User: What is the target, and where does the binder sit on it?

Reply: It is a bacterial protein of the gluconate 2-dehydrogenase subunit 3 family, or possibly one domain of it. The site is a largely nonpolar helical surface, bordered by loops and several arginines.

User: I have a helical minibinder of 69 residues.

Target sequence: MGLVTVALGGATAGGFIVSHSRLYPDAEPATALRFLERREYAIVAALADTLFPPGNSIGLTGMEARVPEYIDRWLDGLSADKASEYRMMLLVFEHGTLAFGLRARRFTDLPLLARERYLRRWETTRVYSRRMLATALKTSLGTAYFAHPEVRASLGVRSSCKTPADEAPREEWL

Starting binder: MYTIEEIKKILKEKYEGFEDFEMVLKYFVKNKEGKEMLKEFLEESLENDITEEKLYFALIIYEALKENE

Backbone model:
């Protein structure tokens, strides 16, 4: 196989020690997880916080609406193939930050404003599959959020065919 | 002077979840839409500031695409 020679800049080989147990400190689930691994839970939690941040007009954050726990139960009920596809979408989204000059900062390691910009970039890319991945993530989390009783009460809105947020995410992703 | 395998070893030591990234690469090179996404990642990684880390990841992605043409 061809050799690719890369001149190493100022970094020494093996120079970083990574603390595995504390990379996702804000991702402690409120209940035991049924399907999601800790890293995957952290990605969903970061997405929930990005989509439904503190101070939103509804009044609950995505975490207060327990969006990650809804996603965990939902994935536990999917076919293995569909759950695996969703898991892969989370990992692609988490690590896609490396392409945008974010200095090897995973999506979950970004501050809120940077997470919002990053999500917007997925939504506006010229690549259809990336836009559909972003849509699938937003739709699933939106469904989880607007299914929450306090969120629904805050809106005073009856369930209707008008908004897909009242339904489980559809299996139309890629 | 590093080979692709030496670069992978460096990134594995430096970034938690590198194994997840490798799994993602293997999954995406299996079909046209996955390859299209990887090609856009390469293009975007080179748009502006090139860091050592971006260069390393870009080289791994490029090699995966080349091997699966």
């Amino acid at each position: 196989m061809g050799l690719v020679t890369v001149a190493l800049g100022g970094a020494t080989a093996g120079g970083f020690i990574v603390s595995h147990s504390r990379l996702y400190p804000d991702a402690e689930p409120a209940t035991a997880l049924r399907f999601l691994e800790r890293r995957e839970y952290a990605i969903v939690a970061a997405l929930a916080d990005t989509l439904f941040p503190p101070g939103n007009s509804i009044g609950l954050t995505g975490m207060e609406a327990r969006v990650p726990e809804y996603i965990d139960r939902w994935l536990d009920g999917l076919s293995a193939d569909k759950a695996s596809e969703y898991r892969m979408m989370l990992l692609v989204f988490e690590h896609g930050t490396l392409a945008f000059g974010l200095r090897a900062r995973r999506f979950t390691d970004l501050p809120l404003l940077a997470r919002e910009r990053y999500l917007r970039r997925w939504e506006t890319t010229r690549v259809y599959s990336r836009r559909m991945l972003a849509t699938a993530l937003k739709t699933s989390l939106g469904t989880a959020y607007f299914a929450h009783p306090e969120v629904r009460a805050s809106l005073g809105v009856r369930s209707s065919c008008k908004t897909p947020a009242d339904e489980a995410p559809r299996e139309e992703w890629l | 002077m590093y080979t692709i395998e030496e670069i992978k070893k460096i990134l594995k030591e430096k970034y938690e979840g590198f194994e997840d990234f490798e799994m993602v690469l293997k999954y995406f090179v299996k079909n046209k839409e996955g390859k299209e996404m990887l090609k856009e990642f390469l293009e975007e990684s080179l748009e502006n500031d090139i860091t050592e880390e971006k260069l390393y990841f870009a080289l791994i992605i490029y090699e995966a695409l080349k091997e699966n043409e």

How should I read your answers?

Reply: All structures and outcomes here are computed rather than measured, so real binding may differ.

User: What does Y15W do to the starting binder?

Reply: Binder Y15 lies in a loop and touches target A104. The edit is expected to reduce affinity. The candidate has no reliable placement on the target, so contacts cannot explain why. The starting binder remains the working design.

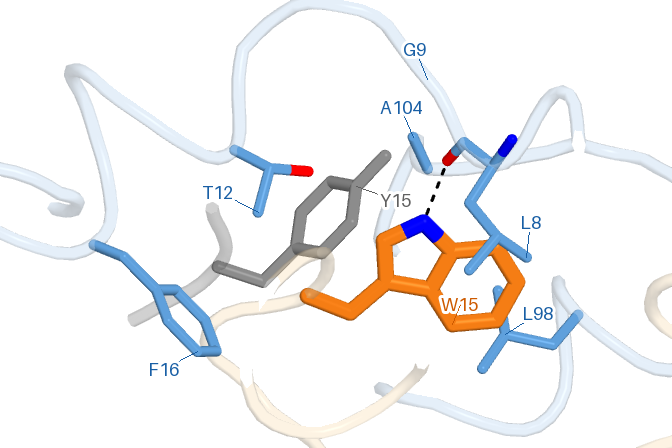
Y15W near target F16, L98 and A104, with the old side chain gray, the new one orange and target residues blue. Dashes in these pictures mark polar contacts in a single prediction; the text goes by what most predictions agree on, which may be fewer bonds.

User: What about F41H, in the binder's third helix?

Reply: F41 nestles among target V92, G96, A99 and W122. Histidine is expected to reduce affinity and is not kept. Its placement is uncertain, but a polar ring plausibly suits this greasy patch poorly.

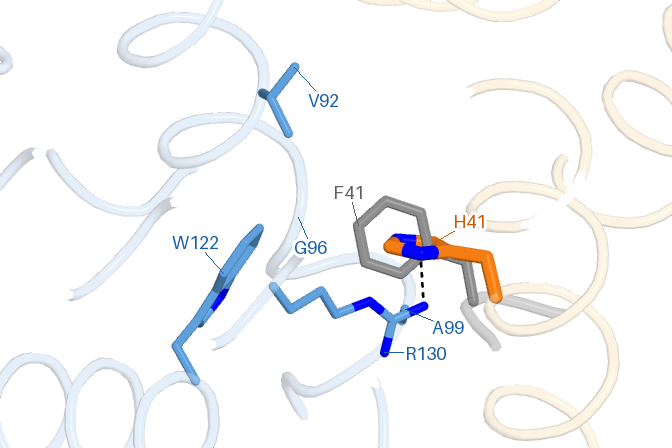
F41H with target V92, G96, A99 and W122.

User: And F41W?

Reply: This replaces the same ring, on the same patch, with a larger one. Predicted affinity is about unchanged, so F41 stays. Tryptophan may preserve enough nonpolar surface, though its fit cannot be modelled with confidence.

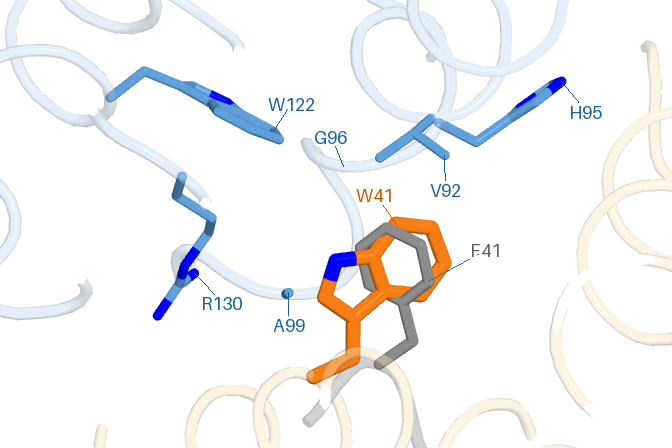
F41W with target V92, H95, A99 and W122.

User: What happens with I4L in the first helix?

Reply: Binder I4 has no consistent contact with the target. Affinity is expected to stay similar, and the edit is left out. Leucine makes no lasting contact either. The binder shifts, bringing Y15 against target R106 and F41 against target F100, while binder E43 loses its salt bridge to target R126. These changes may cancel out.

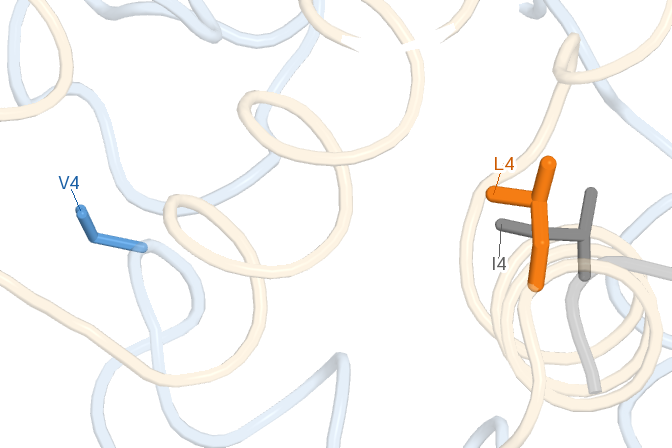
I4L with target V4.

User: How do E16P and E40Y fare together?

Reply: Binder loop residue E16 touches target L23. In the third helix, E40 hydrogen-bonds to target T125, rests against V127 and R130, and forms a salt bridge with R130. The pair leaves predicted affinity about level and is not adopted.

The backbone of P16 hydrogen-bonds to target R106, while Y40 keeps only V127. As the binder shifts, its Y15 gains target R106, but its M37, E43 and S45 lose contacts with target W122, R126 and A99, respectively. Gains may balance losses.

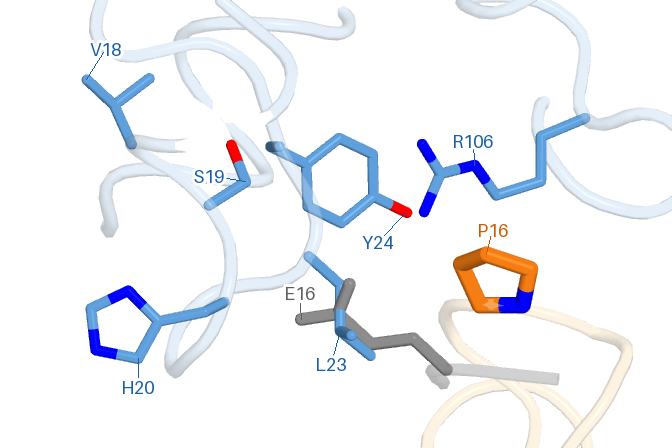
E16P with target S19, L23 and R106.

User: And E40Y alone?

Reply: It again replaces the glutamate that engages target T125, V127 and R130. This candidate is expected to reduce affinity and is dropped. No dependable arrangement emerges, but a bulky ring may be awkward at this polar edge. The comparison suggests that E16P compensates for it in the pair.

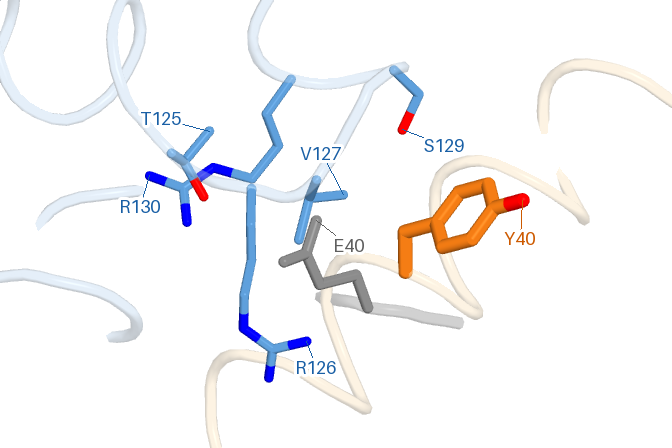
E40Y with target T125, V127 and R130.

User: What does F28M do in the second helix?

Reply: Binder F28 lies against target M88 and V92. Methionine is expected to enhance affinity, and this candidate becomes the working design. M28 retains only V92, and the binder moves so that its M37 reaches target L133 while its S45 eases off target A99. A flexible side chain may let this particular binder settle more comfortably.

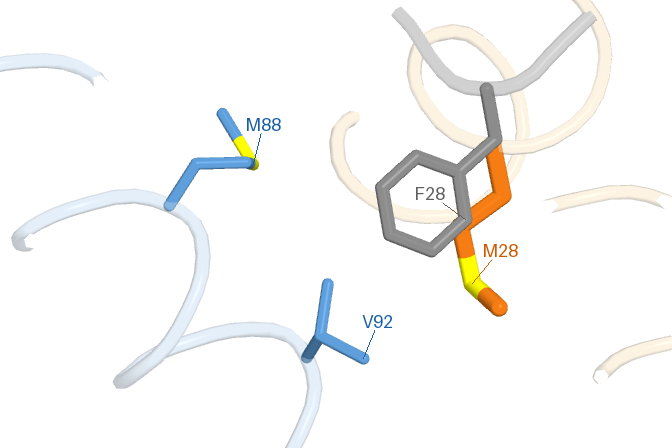
F28M with target M88 and V92.

User: What about E16W with S45Y?

Reply: Binder E16 now forms salt bridges with target R22 and R106 and touches L23, while S45, in the third helix, just grazes target A99. The pair is expected to reduce affinity sharply and is discarded. The candidate cannot be placed reliably. Lost charge pairing or crowding could be responsible, and neither edit can be singled out.

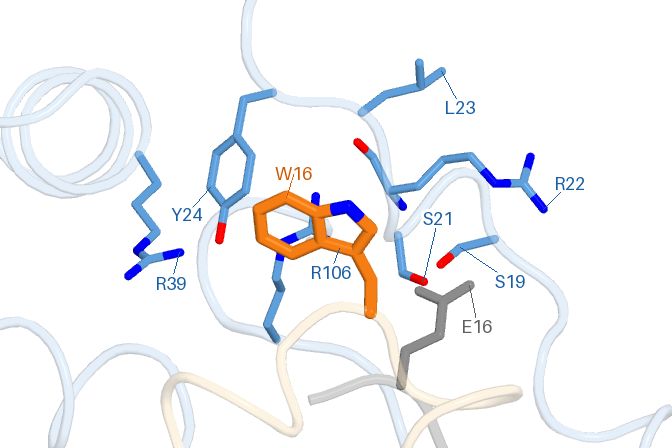
E16W with target R22, L23 and R106.

User: How does F21N fare?

Reply: F21, in the binder's second helix, contacts target L98. Asparagine is expected to reduce affinity, so F21 stays. N21 still touches L98. Binder D20 gives up close contact with target R39 and gains a hydrogen bond to target H20, while binder V24 reaches target H95. Position 21 probably prefers a nonpolar side chain beside this surface.

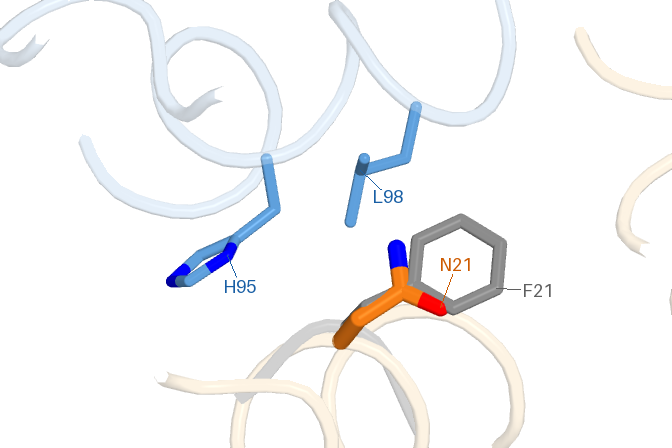
F21N with target H95 and L98, the old binder laid onto the new pose.

User: And V24K together with E33S?

Reply: Binder V24, in the second helix, sits against target L91 and V92, and binder E33 touches target S129. These edits are expected to reduce affinity greatly, and neither is kept. The candidate's position is unresolved. Burying a charged lysine against nonpolar residues is a plausible cost, but E33S may contribute too.

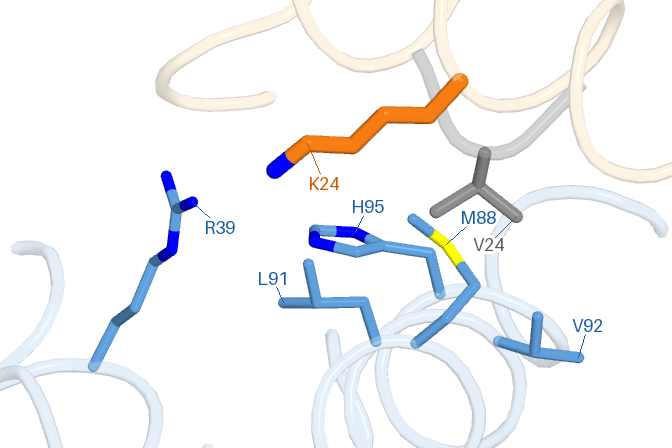
V24K with target M88, L91 and V92, the candidate laid onto the earlier design's pose.

User: What happens with E40S?

Reply: Binder E40 still has its hydrogen bond to target T125, its contact with V127 and its salt bridge to R130. Serine is expected to enhance affinity and joins F28M in the working design. S40 keeps V127 and hydrogen-bonds to R130. A small polar group may fit this edge more easily than glutamate or tyrosine, and exposed salt bridges often contribute little because water competes for the charges.

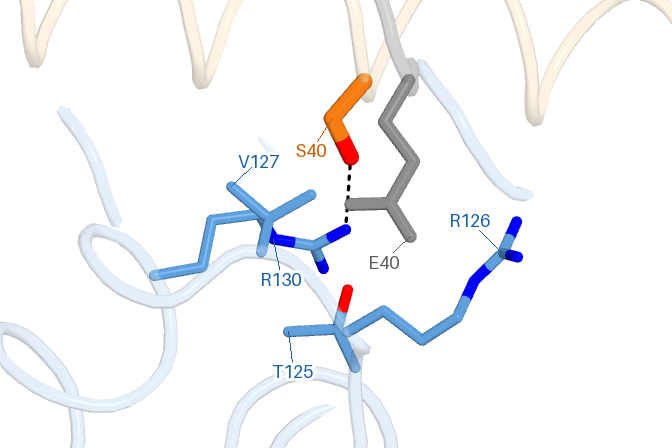
E40S with target T125, V127 and R130.

User: What about Y15W combined with F21I?

Reply: Binder Y15 touches target A104, and F21 now lies against target H95 and L98. Together the edits are expected to enhance affinity, and both are carried forward.

W15 hydrogen-bonds to target H95 and spreads across H95, L98, A104, R105 and R106, while I21 keeps only H95. Binder D20 gains target L91 and a hydrogen bond to H95, binder E33 gains a backbone hydrogen bond to target S129, and binder E16 leaves target L23. Since Y15W alone is unfavorable in the starting binder, the smaller, still nonpolar isoleucine may make room for tryptophan. However, positions 28 and 40 also differ now, so the credit cannot be divided.

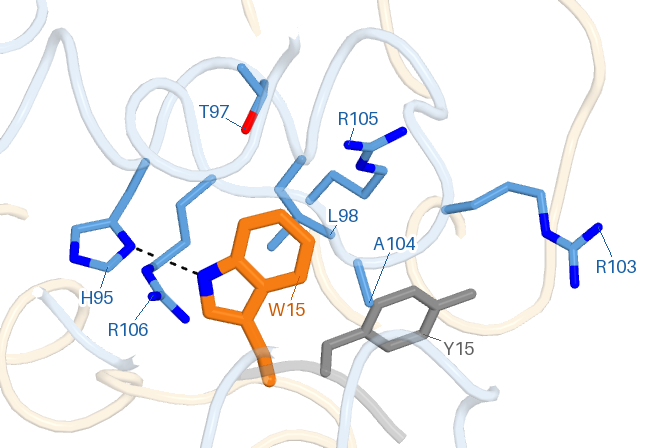
Y15W with target H95, L98, A104, R105 and R106.

User: What does K54L do in the fourth helix?

Reply: Binder K54 runs along target F100 and G101. Leucine is expected to reduce affinity, leaving the working design as it is. L54 touches target A99 instead, and binder E44 loses its own contact with A99. Lysine's longer chain may reach across the end of this target helix where leucine cannot.

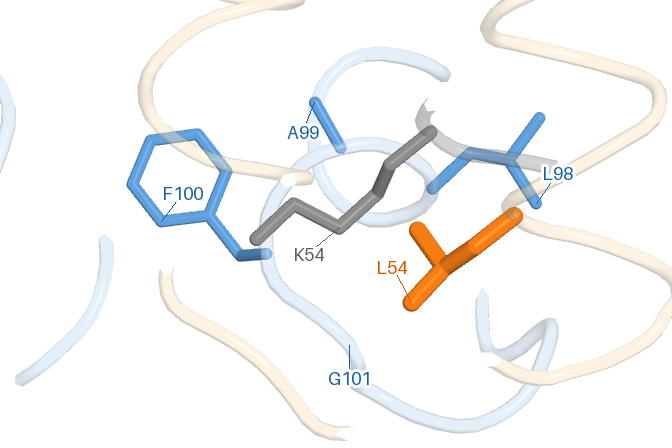
K54L with target A99, F100 and G101.

User: And M28F, which restores the starting residue?

Reply: Binder M28 touches only target V92. The reversal is expected to enhance affinity and enters the working design. F28 covers target M88 as well as V92. The binder shifts, and its M37 gains target V92 and trades packing against target S129 for a backbone hydrogen bond. Binder S40 loses its hydrogen bond to target R130, and binder E44 leaves target A99. Each direction of this swap is favored in a different setting, so the preference apparently depends on the edits made in between.

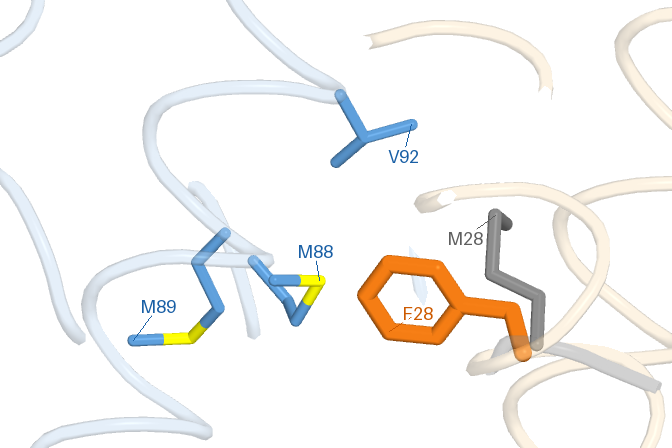
M28F with target M88, M89 and V92, the old binder laid onto the new pose.

User: What about Y2N?

Reply: Y2, in the binder's opening loop, only brushes target V4 and V6. No clear change in affinity is expected, and Y2 stays. N2 has no persistent target contact, which suggests the tyrosine contributes little.

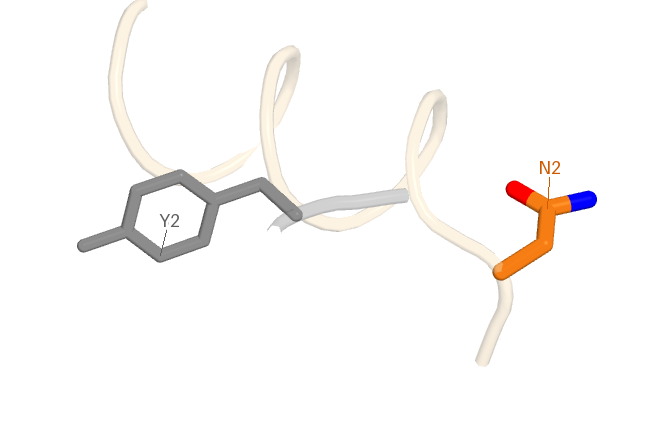
Y2N, the old binder laid onto the new pose, with no target residue close enough to draw.

User: How does K54L fare with F28 restored?

Reply: Binder K54 now contacts target A99, F100 and G101. Again, the edit is expected to reduce affinity and is not kept. L54 holds only A99. Binder E16 and F41 gain target Y24 and R130, respectively, and binder N48 hydrogen-bonds to the backbone of target A99. Meanwhile, binder D20 and F57 lose packing against target H95 and A99, and binder E36 loses a hydrogen bond to the backbone of target S129. Both leucine candidates give up F100 and G101 at this position, supporting the idea that reach matters.

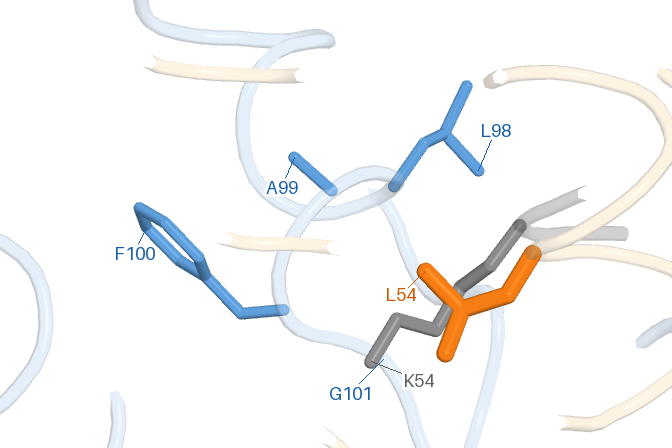
K54L with target L98, A99, F100 and G101.

User: Which design comes out best overall?

Reply: It is the working design after M28F, which differs from the start by Y15W, F21I and E40S. Together these are expected to enhance affinity greatly, and the interface is modelled with confidence.

Final binder: MYTIEEIKKILKEKWEGFEDIEMVLKYFVKNKEGKEMLKSFLEESLENDITEEKLYFALIIYEALKENE

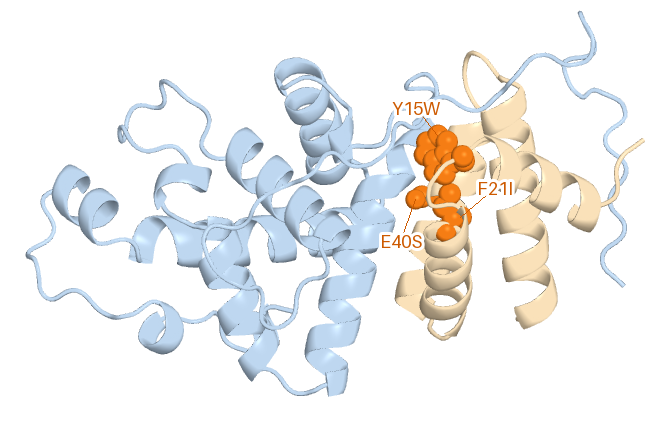
The whole final complex, with the target pale blue, the binder pale orange and side chains that differ from the start as orange spheres.

User: What does this target want from a binder?

Reply: The predictions favor a nonpolar center, with binder V24, F28, M37 and F41 gathered around target V92 and extending to M88, L91, A99, W122 and L133. Position 41 suits a hydrophobic aromatic ring, while the choice of phenylalanine or methionine at 28 depends on the rest of the binder. Beside target H95 and the loop from A104 to R106, they favor tryptophan at 15 when accompanied by isoleucine at 21.

At the rim, they favor a small polar residue at 40, near target V127, and a long lysine at 54, along target F100 and G101. Binder D20 and E44 supply salt bridges to target R39 and R121, though no edit tests them.

The predictions argue against histidine at 41, asparagine at 21, leucine at 54 and tyrosine at 40 on its own, and most strongly against the pairs V24K with E33S and E16W with S45Y. They also favor revisiting an edit once other positions change, since the same side chain can fare differently in a new setting.